Biochemist: Which surface of the target, a carrier domain-containing protein from Chromatiales, does this 93-residue minibinder cover? Here are the sequences.

Target: MSEAADSVIFDDVRQTVISTLGLDVQSARLTADSPLLGALPELDSMGVVLLLTALEDHFDLVLSDDEIDSAWFETLGTLTLAIESRLPY

Starting binder: SIEEYKERLAELREELFDALEALEEAEEEGDRREARRMVRRLEELIRQSVNVALPLKQEIRARGDEEAEAFLEKYILLIPYTRQAIRNAVQNN

Predicted complex (target, then binder):
Amino acid sequence: MSEAADSVIFDDVRQTVISTLGLDVQSARLTADSPLLGALPELDSMGVVLLLTALEDHFDLVLSDDEIDSAWFETLGTLTLAIESRLPY
Amino acid sequence: SIEEYKERLAELREELFDALEALEEAEEEGDRREARRMVRRLEELIRQSVNVALPLKQEIRARGDEEAEAFLEKYILLIPYTRQAIRNAVQNN
């Protein structure tokens, strides 16, 4: 069972979260267990839409609203695995 | 500035509506080449929207501008709507 922090895309997802939400350098300590939704005030409803859009652009994906689940945003790890599962490989 | 970002988003909003209308017309006519062109245009407009919306959101957060916040909230709703139109078009073409 692969750990989200070991995913080949983990650093890309983490960096996208940091840049999208305007987090400072101290926030760059995010780990796979770091909570996102509810823990980061920057990740409000607008932040979710902008973050998803940035992830789609970065990974060349198009995600439908029906696919997207708030559970994806529980932690950086759950977000990473959700994106990874939608990649063509 | 906040006002410059809002003006750019207002321009992008008009371009989004124009491209969405063109996509709908292309799909009704069965013009697959034009539909694909409009999908690419919409993807680019979404990318530009994010590039403007992110710094605008940061400035609103820093300065506390309720009117600009309401504007951005309305604008951001266009993104998932546009993404759904793209997904529908890709499935149909």

Structural biologist: It covers a largely helical face, where the target's M46, V49, L50 and T53 form a mostly nonpolar strip flanked by acidic D44, E56 and D57. A target loop carrying V62, L63 and S64 lies alongside. The binder meets this surface with its second and third helices. All structures and outcomes here come from computation, with no affinity measured.

Biochemist: Each trial is built on the running best and compared with it, beginning with the starting binder. What does the edit L54T do in helix 2?

Structural biologist: It is predicted to be neutral, so leucine stays. Leucine rests against target T20 and L50, while the smaller threonine reaches only T20. Binder Q58 picks up a contact with target G22, which may offset the loss.

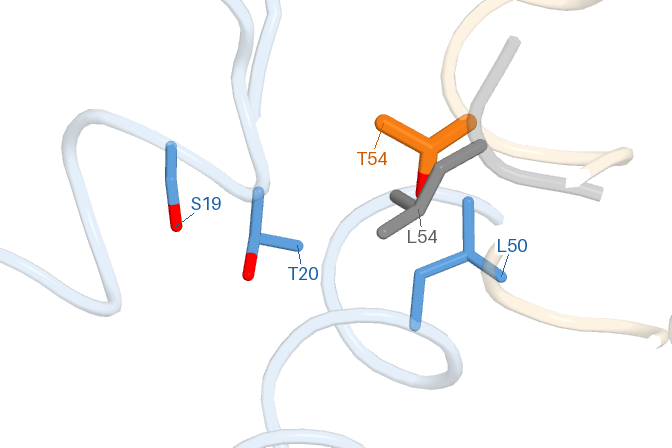
L54T near target S19, T20 and L50, with the old side chain gray, the new one orange and target residues blue. The close-ups each come from a single predicted structure, whose polar contacts are dashed; a bond that most other predictions lack is treated as absent in the text.

Biochemist: What about R87Y, in helix 3?

Structural biologist: That edit is predicted to be beneficial and enters the running best. Arginine lies against target V62 and S64 and forms a salt bridge with E67, whereas tyrosine keeps just the V62 contact. An aromatic ring may suit that valine better, though the contacts alone don't explain the gain.

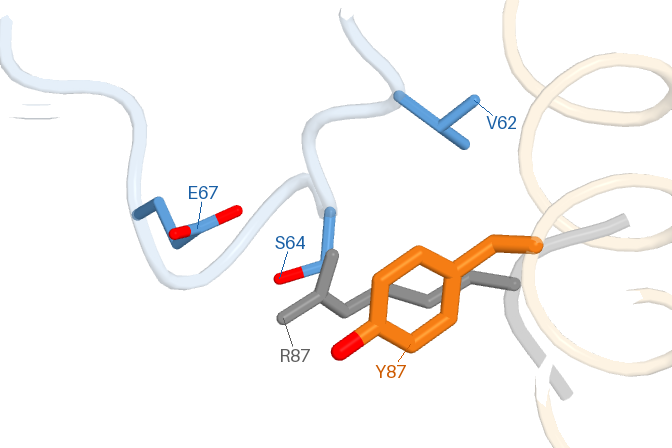
R87Y beside target V62, S64 and E67.

Biochemist: And R83W, one helical turn earlier?

Structural biologist: The prediction is deleterious, and R83 is retained. Arginine leans on target E56 and pairs with its charge. With tryptophan, the binder cannot be placed reliably, so its contacts are unknown. A bulky, uncharged ring is presumably a poor partner for that acid.

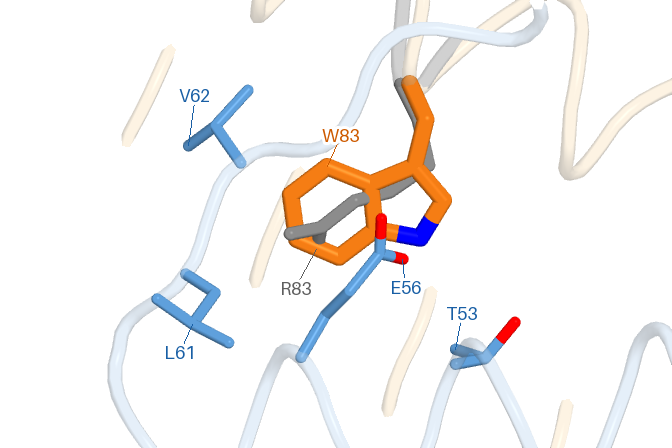
R83W with target T53, E56, L61 and V62.

Biochemist: How does L54K/I79M fare, with an edit in each contacting helix?

Structural biologist: The pair is predicted to be deleterious and is dropped. Lysine at 54 keeps target T20 but loses L50, and methionine at 79 keeps target V49 but loses T53. Threonine gave up L50 without penalty, so the new charge or the change at 79 seems a likelier cause, but neither is isolated.

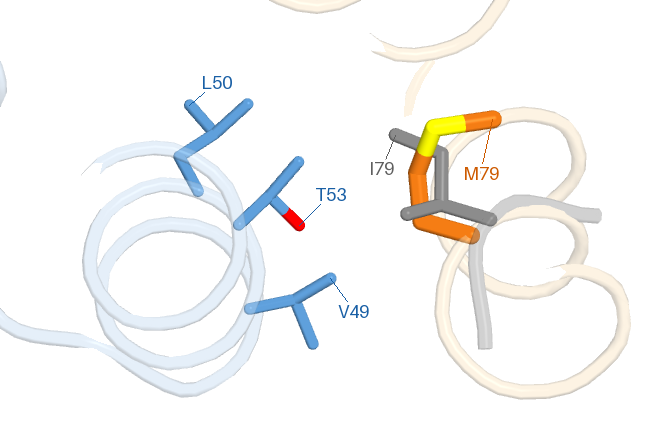
I79M near target V49, L50 and T53.

Biochemist: What happens with L54F alone?

Structural biologist: It is predicted to be deleterious, so L54 remains. Phenylalanine still meets target T20 but trades L50 for L21, and binder R83 gains a salt bridge to target D65. Since a smaller residue is tolerated here, I infer that the ring's bulk or shape fits poorly.

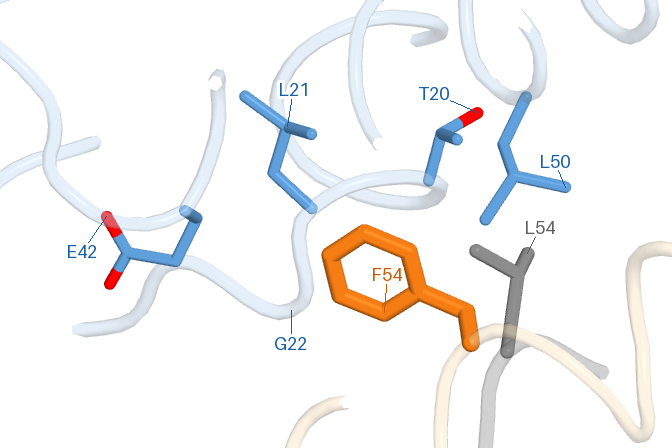
L54F among target T20, L21, G22, E42 and L50.

Biochemist: What comes of R47I/E69A?

Structural biologist: Together they are predicted to be deleterious, and neither is kept. In helix 2, isoleucine still touches target D57 but cannot make arginine's salt bridge. In helix 3, alanine loses glutamate's faint contact with target M46. Binder I79 also leaves target T53, while binder R61 gains packing and a salt bridge with target E42. The missing D57 bridge is a plausible cause, though the edits aren't separated.

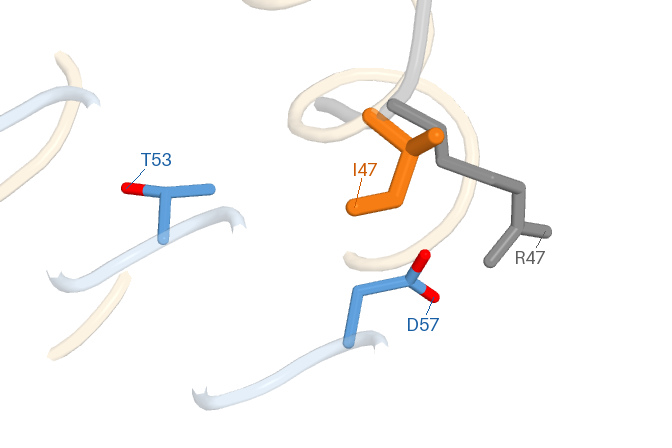
R47I beside target T53 and D57.

Biochemist: E43K reverses a charge in helix 2. What is the result?

Structural biologist: It is predicted to be strongly beneficial, and joins R87Y in the running best. Glutamate has no consistent contact with the target, while lysine just grazes target D60 and V62. Helix 3 gains packing too: binder P80 with target V49, R83 with target L63, and I86 with target V62. Putting a positive charge near an acidic surface probably turns repulsion into attraction.

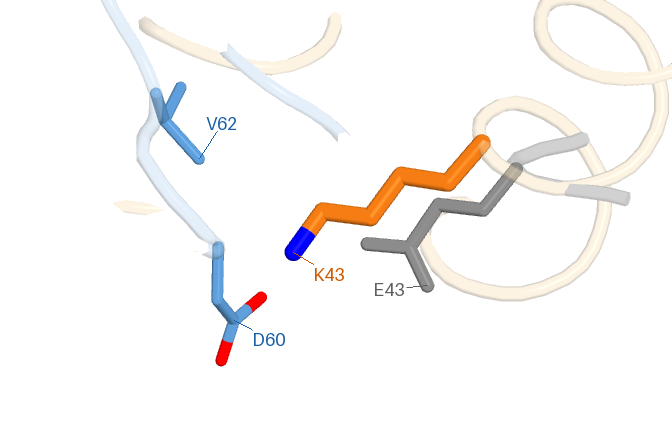
E43K near target D60 and V62.

Biochemist: And R61K, toward the other end of that helix?

Structural biologist: This one is predicted to be neutral, leaving the running best unchanged. Arginine lies against target E42, and lysine only skims P41 and E42. Both are positive, so close packing may matter little at this edge.

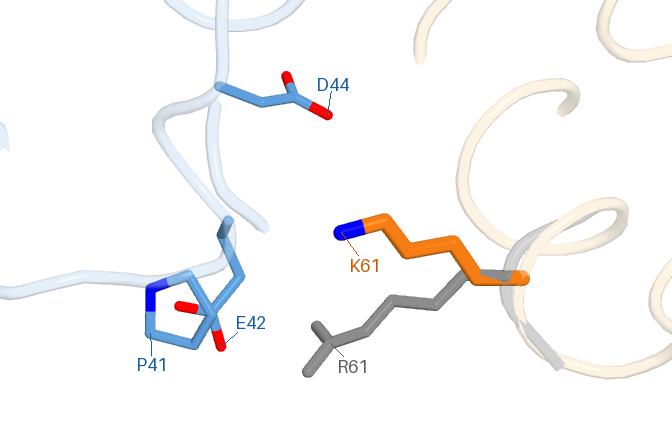
R61K with target P41, E42 and D44.

Biochemist: What does I86A do in helix 3?

Structural biologist: It is predicted to be strongly deleterious, so isoleucine stays. Isoleucine sits against target V62, and alanine makes no lasting target contact. Binder R83 also switches from packing against target L63 to hydrogen bonding with its backbone. The simplest reading is that V62 needs the hydrophobic cover a larger side chain supplies.

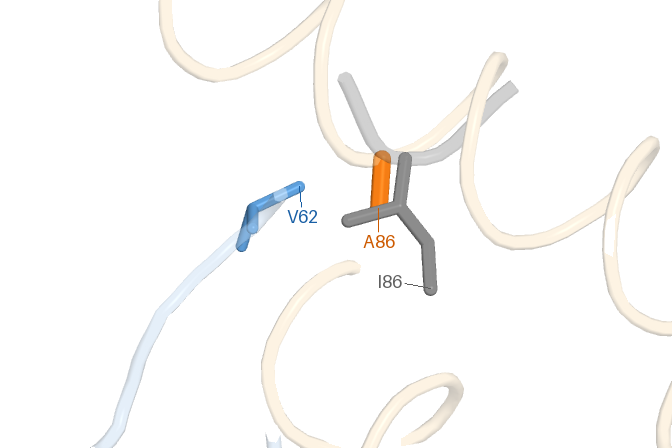
I86A beside target V62.

Biochemist: Back in helix 2, how about K57R?

Structural biologist: Neutral is the prediction, and lysine is retained. Either residue hydrogen bonds to the backbone of target E42, forms a salt bridge with D44 and lies along M46. Elsewhere, binder Q84 loses a hydrogen bond to the backbone of target D65, and binder R83 makes the same switch as in the previous trial, suggesting that the switch itself costs little.

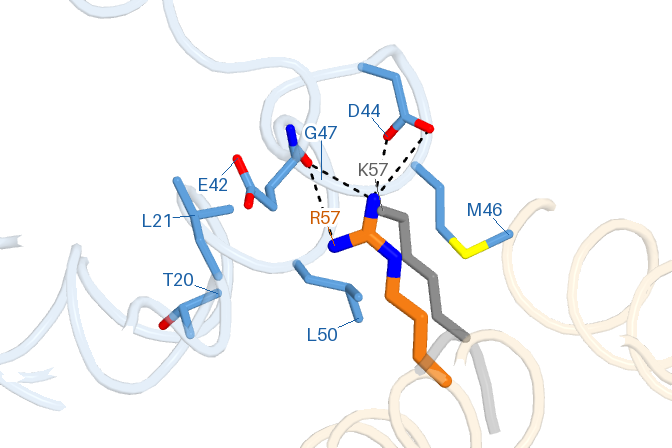
K57R among target residues including E42, D44 and M46.

Biochemist: And K57H at the same position?

Structural biologist: Histidine is predicted to be deleterious and isn't adopted. It contacts target M46 and L50, but the D44 salt bridge becomes a hydrogen bond and the bond to the E42 backbone disappears. Binder P80 also loses target V49. Lysine and arginine share a long reach and a dependable positive charge, which this site appears to prefer.

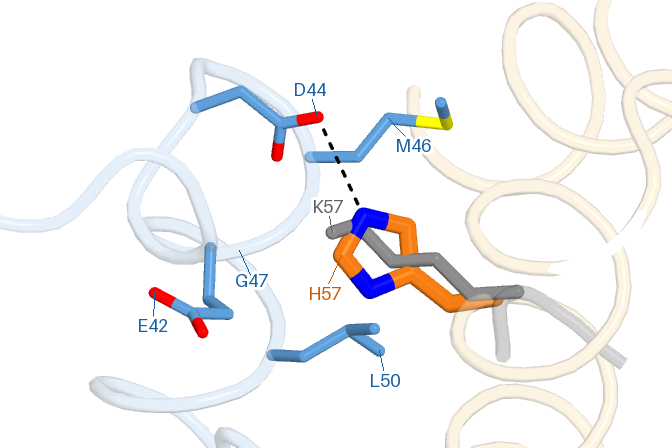
K57H near target E42, D44, M46 and L50.

Biochemist: What is the outcome for Q58I/I86A?

Structural biologist: The combination is predicted to be strongly deleterious and is set aside. Glutamine at 58, in helix 2, brushes target L21 and G22, while isoleucine finds no regular partner. Alanine at 86 again loses target V62, and binder P80 and R83 lose their packing against target V49 and L63, respectively. I86A alone carries a large penalty, so it could account for this, leaving the effect of Q58I unclear.

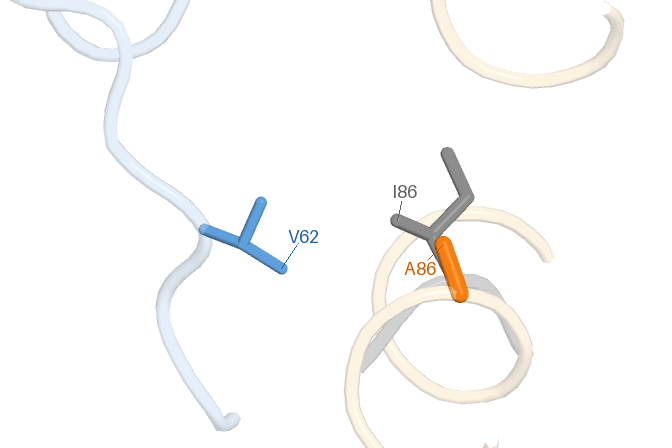
I86A, from Q58I/I86A, with target V62.

Biochemist: How does A53Q/R83A compare?

Structural biologist: It too is predicted to be strongly deleterious, and neither edit goes forward. In the running best, A53 in helix 2 nestles against target L50. Binder R83 hydrogen bonds to target T53, touches E56 and L63, and forms a salt bridge with E56. The variant has no trustworthy bound arrangement. Glutamine might crowd L50, and alanine cannot supply arginine's polar bonds, but I can't apportion the effect.

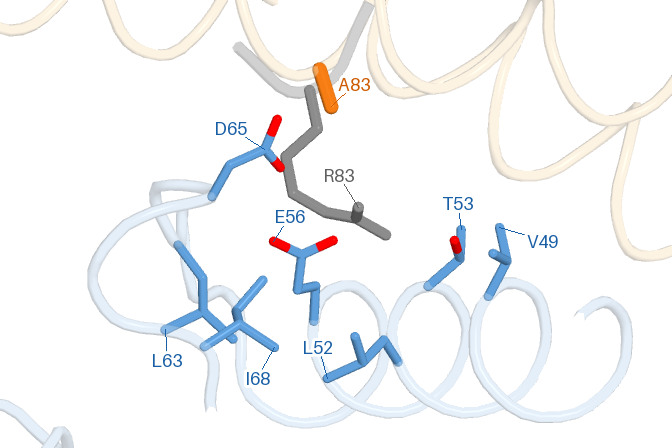
R83A, with the variant laid onto the earlier design's pose, near target T53, E56, L63 and D65.

Biochemist: What about I76S, in helix 3?

Structural biologist: A strongly deleterious effect is predicted, so I76 is kept. Isoleucine fits among target M46, V49 and L50, and with serine the binder's placement becomes uncertain. A small polar side chain would likely leave that hydrophobic patch poorly covered.

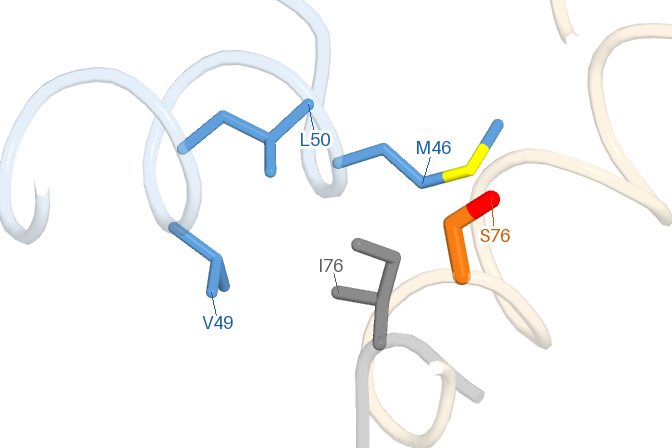
I76S, with the variant laid onto the earlier design's pose, beside target M46, V49 and L50.

Biochemist: What does I46V/P80M do?

Structural biologist: The pair is predicted to be strongly beneficial, and both edits enter the running best. In helix 2, valine only brushes target T53, where isoleucine packed against it. In helix 3, methionine contacts target V49, as proline did. Binder V90 now reaches target V62, and R83 trades packing on target L63 for a hydrogen bond to its backbone. Binder I79 loses target V49, and Q84 its bond to target D65. Replacing proline may relieve strain in the helix and offer V49 a more adaptable partner, but neither edit can be credited alone.

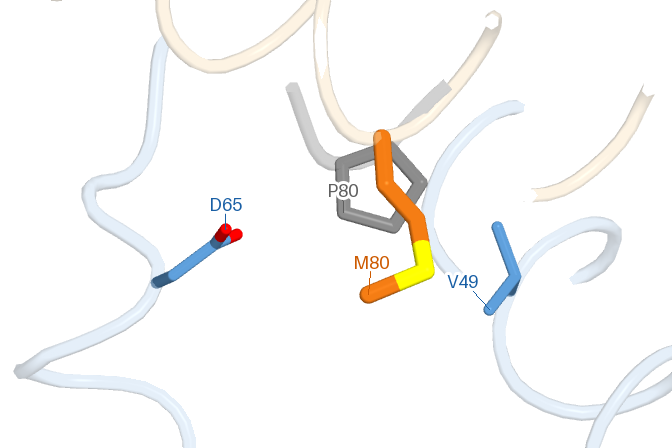
P80M near target V49 and D65.

Biochemist: And Y87I, returning to that position in helix 3?

Structural biologist: It is predicted to be strongly deleterious, so tyrosine stays. By now the ring spans target V62, L63 and S64, whereas isoleucine meets only S64. Binder I86 also loses target V62, and R83 its packing against target E56. Hydrophobicity alone seems insufficient, and the broad ring may help seat its neighbours.

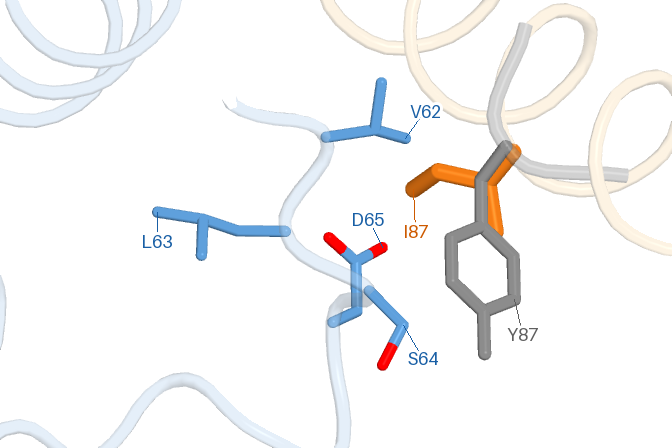
Y87I with target V62, L63, S64 and D65.

Biochemist: Which design ranks best overall?

Structural biologist: The one carrying E43K/I46V/P80M/R87Y. It is predicted to be far better than the start, with a confidently modelled interface in which binder K43 forms a salt bridge with target D60.

Its sequence is: SIEEYKERLAELREELFDALEALEEAEEEGDRREARRMVRRLKELVRQSVNVALPLKQEIRARGDEEAEAFLEKYILLIMYTRQAIYNAVQNN

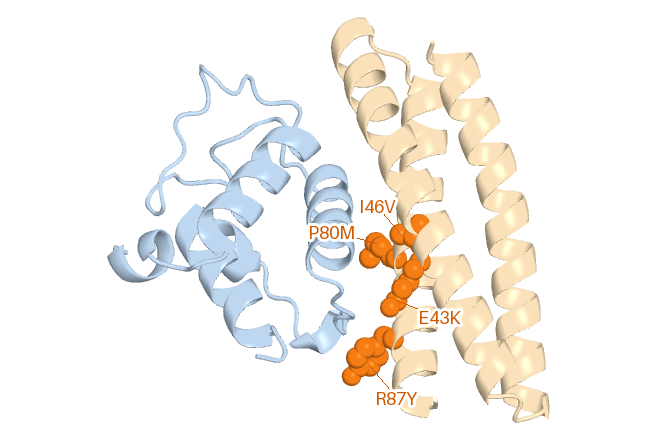
The whole final complex, with the target pale blue, the binder pale orange and side chains that differ from the start as orange spheres.

Biochemist: So what does this target want from a binder?

Structural biologist: The predictions favor a hydrophobic centre bordered by positive charge. Binder I76 covers target M46, V49 and L50, with nonpolar V50, A53, L54, L72 and M80 around it. Methionine at 80 is favored over proline, at least alongside valine at 46. At the target's V62 loop, the preference is for a sizeable aliphatic residue at binder position 86 and tyrosine at 87, supported by V90.

Around that centre, long basic side chains match the target's acids: binder K43 with D60, R47 with D57, lysine or arginine at 57 with D44, and R83 with E56 and D65. Charge isn't preferred everywhere, since tyrosine outranks a salt-bridging arginine at 87.

Threonine at binder position 54 and lysine at 61 appear tolerated. The predictions disfavor serine at 76, alanine at 86, isoleucine at 87, histidine at 57, an acid at 43, and bulky rings at 54 or 83. Replacing the arginine at 47 also looks unfavorable, although that evidence comes only from a paired edit.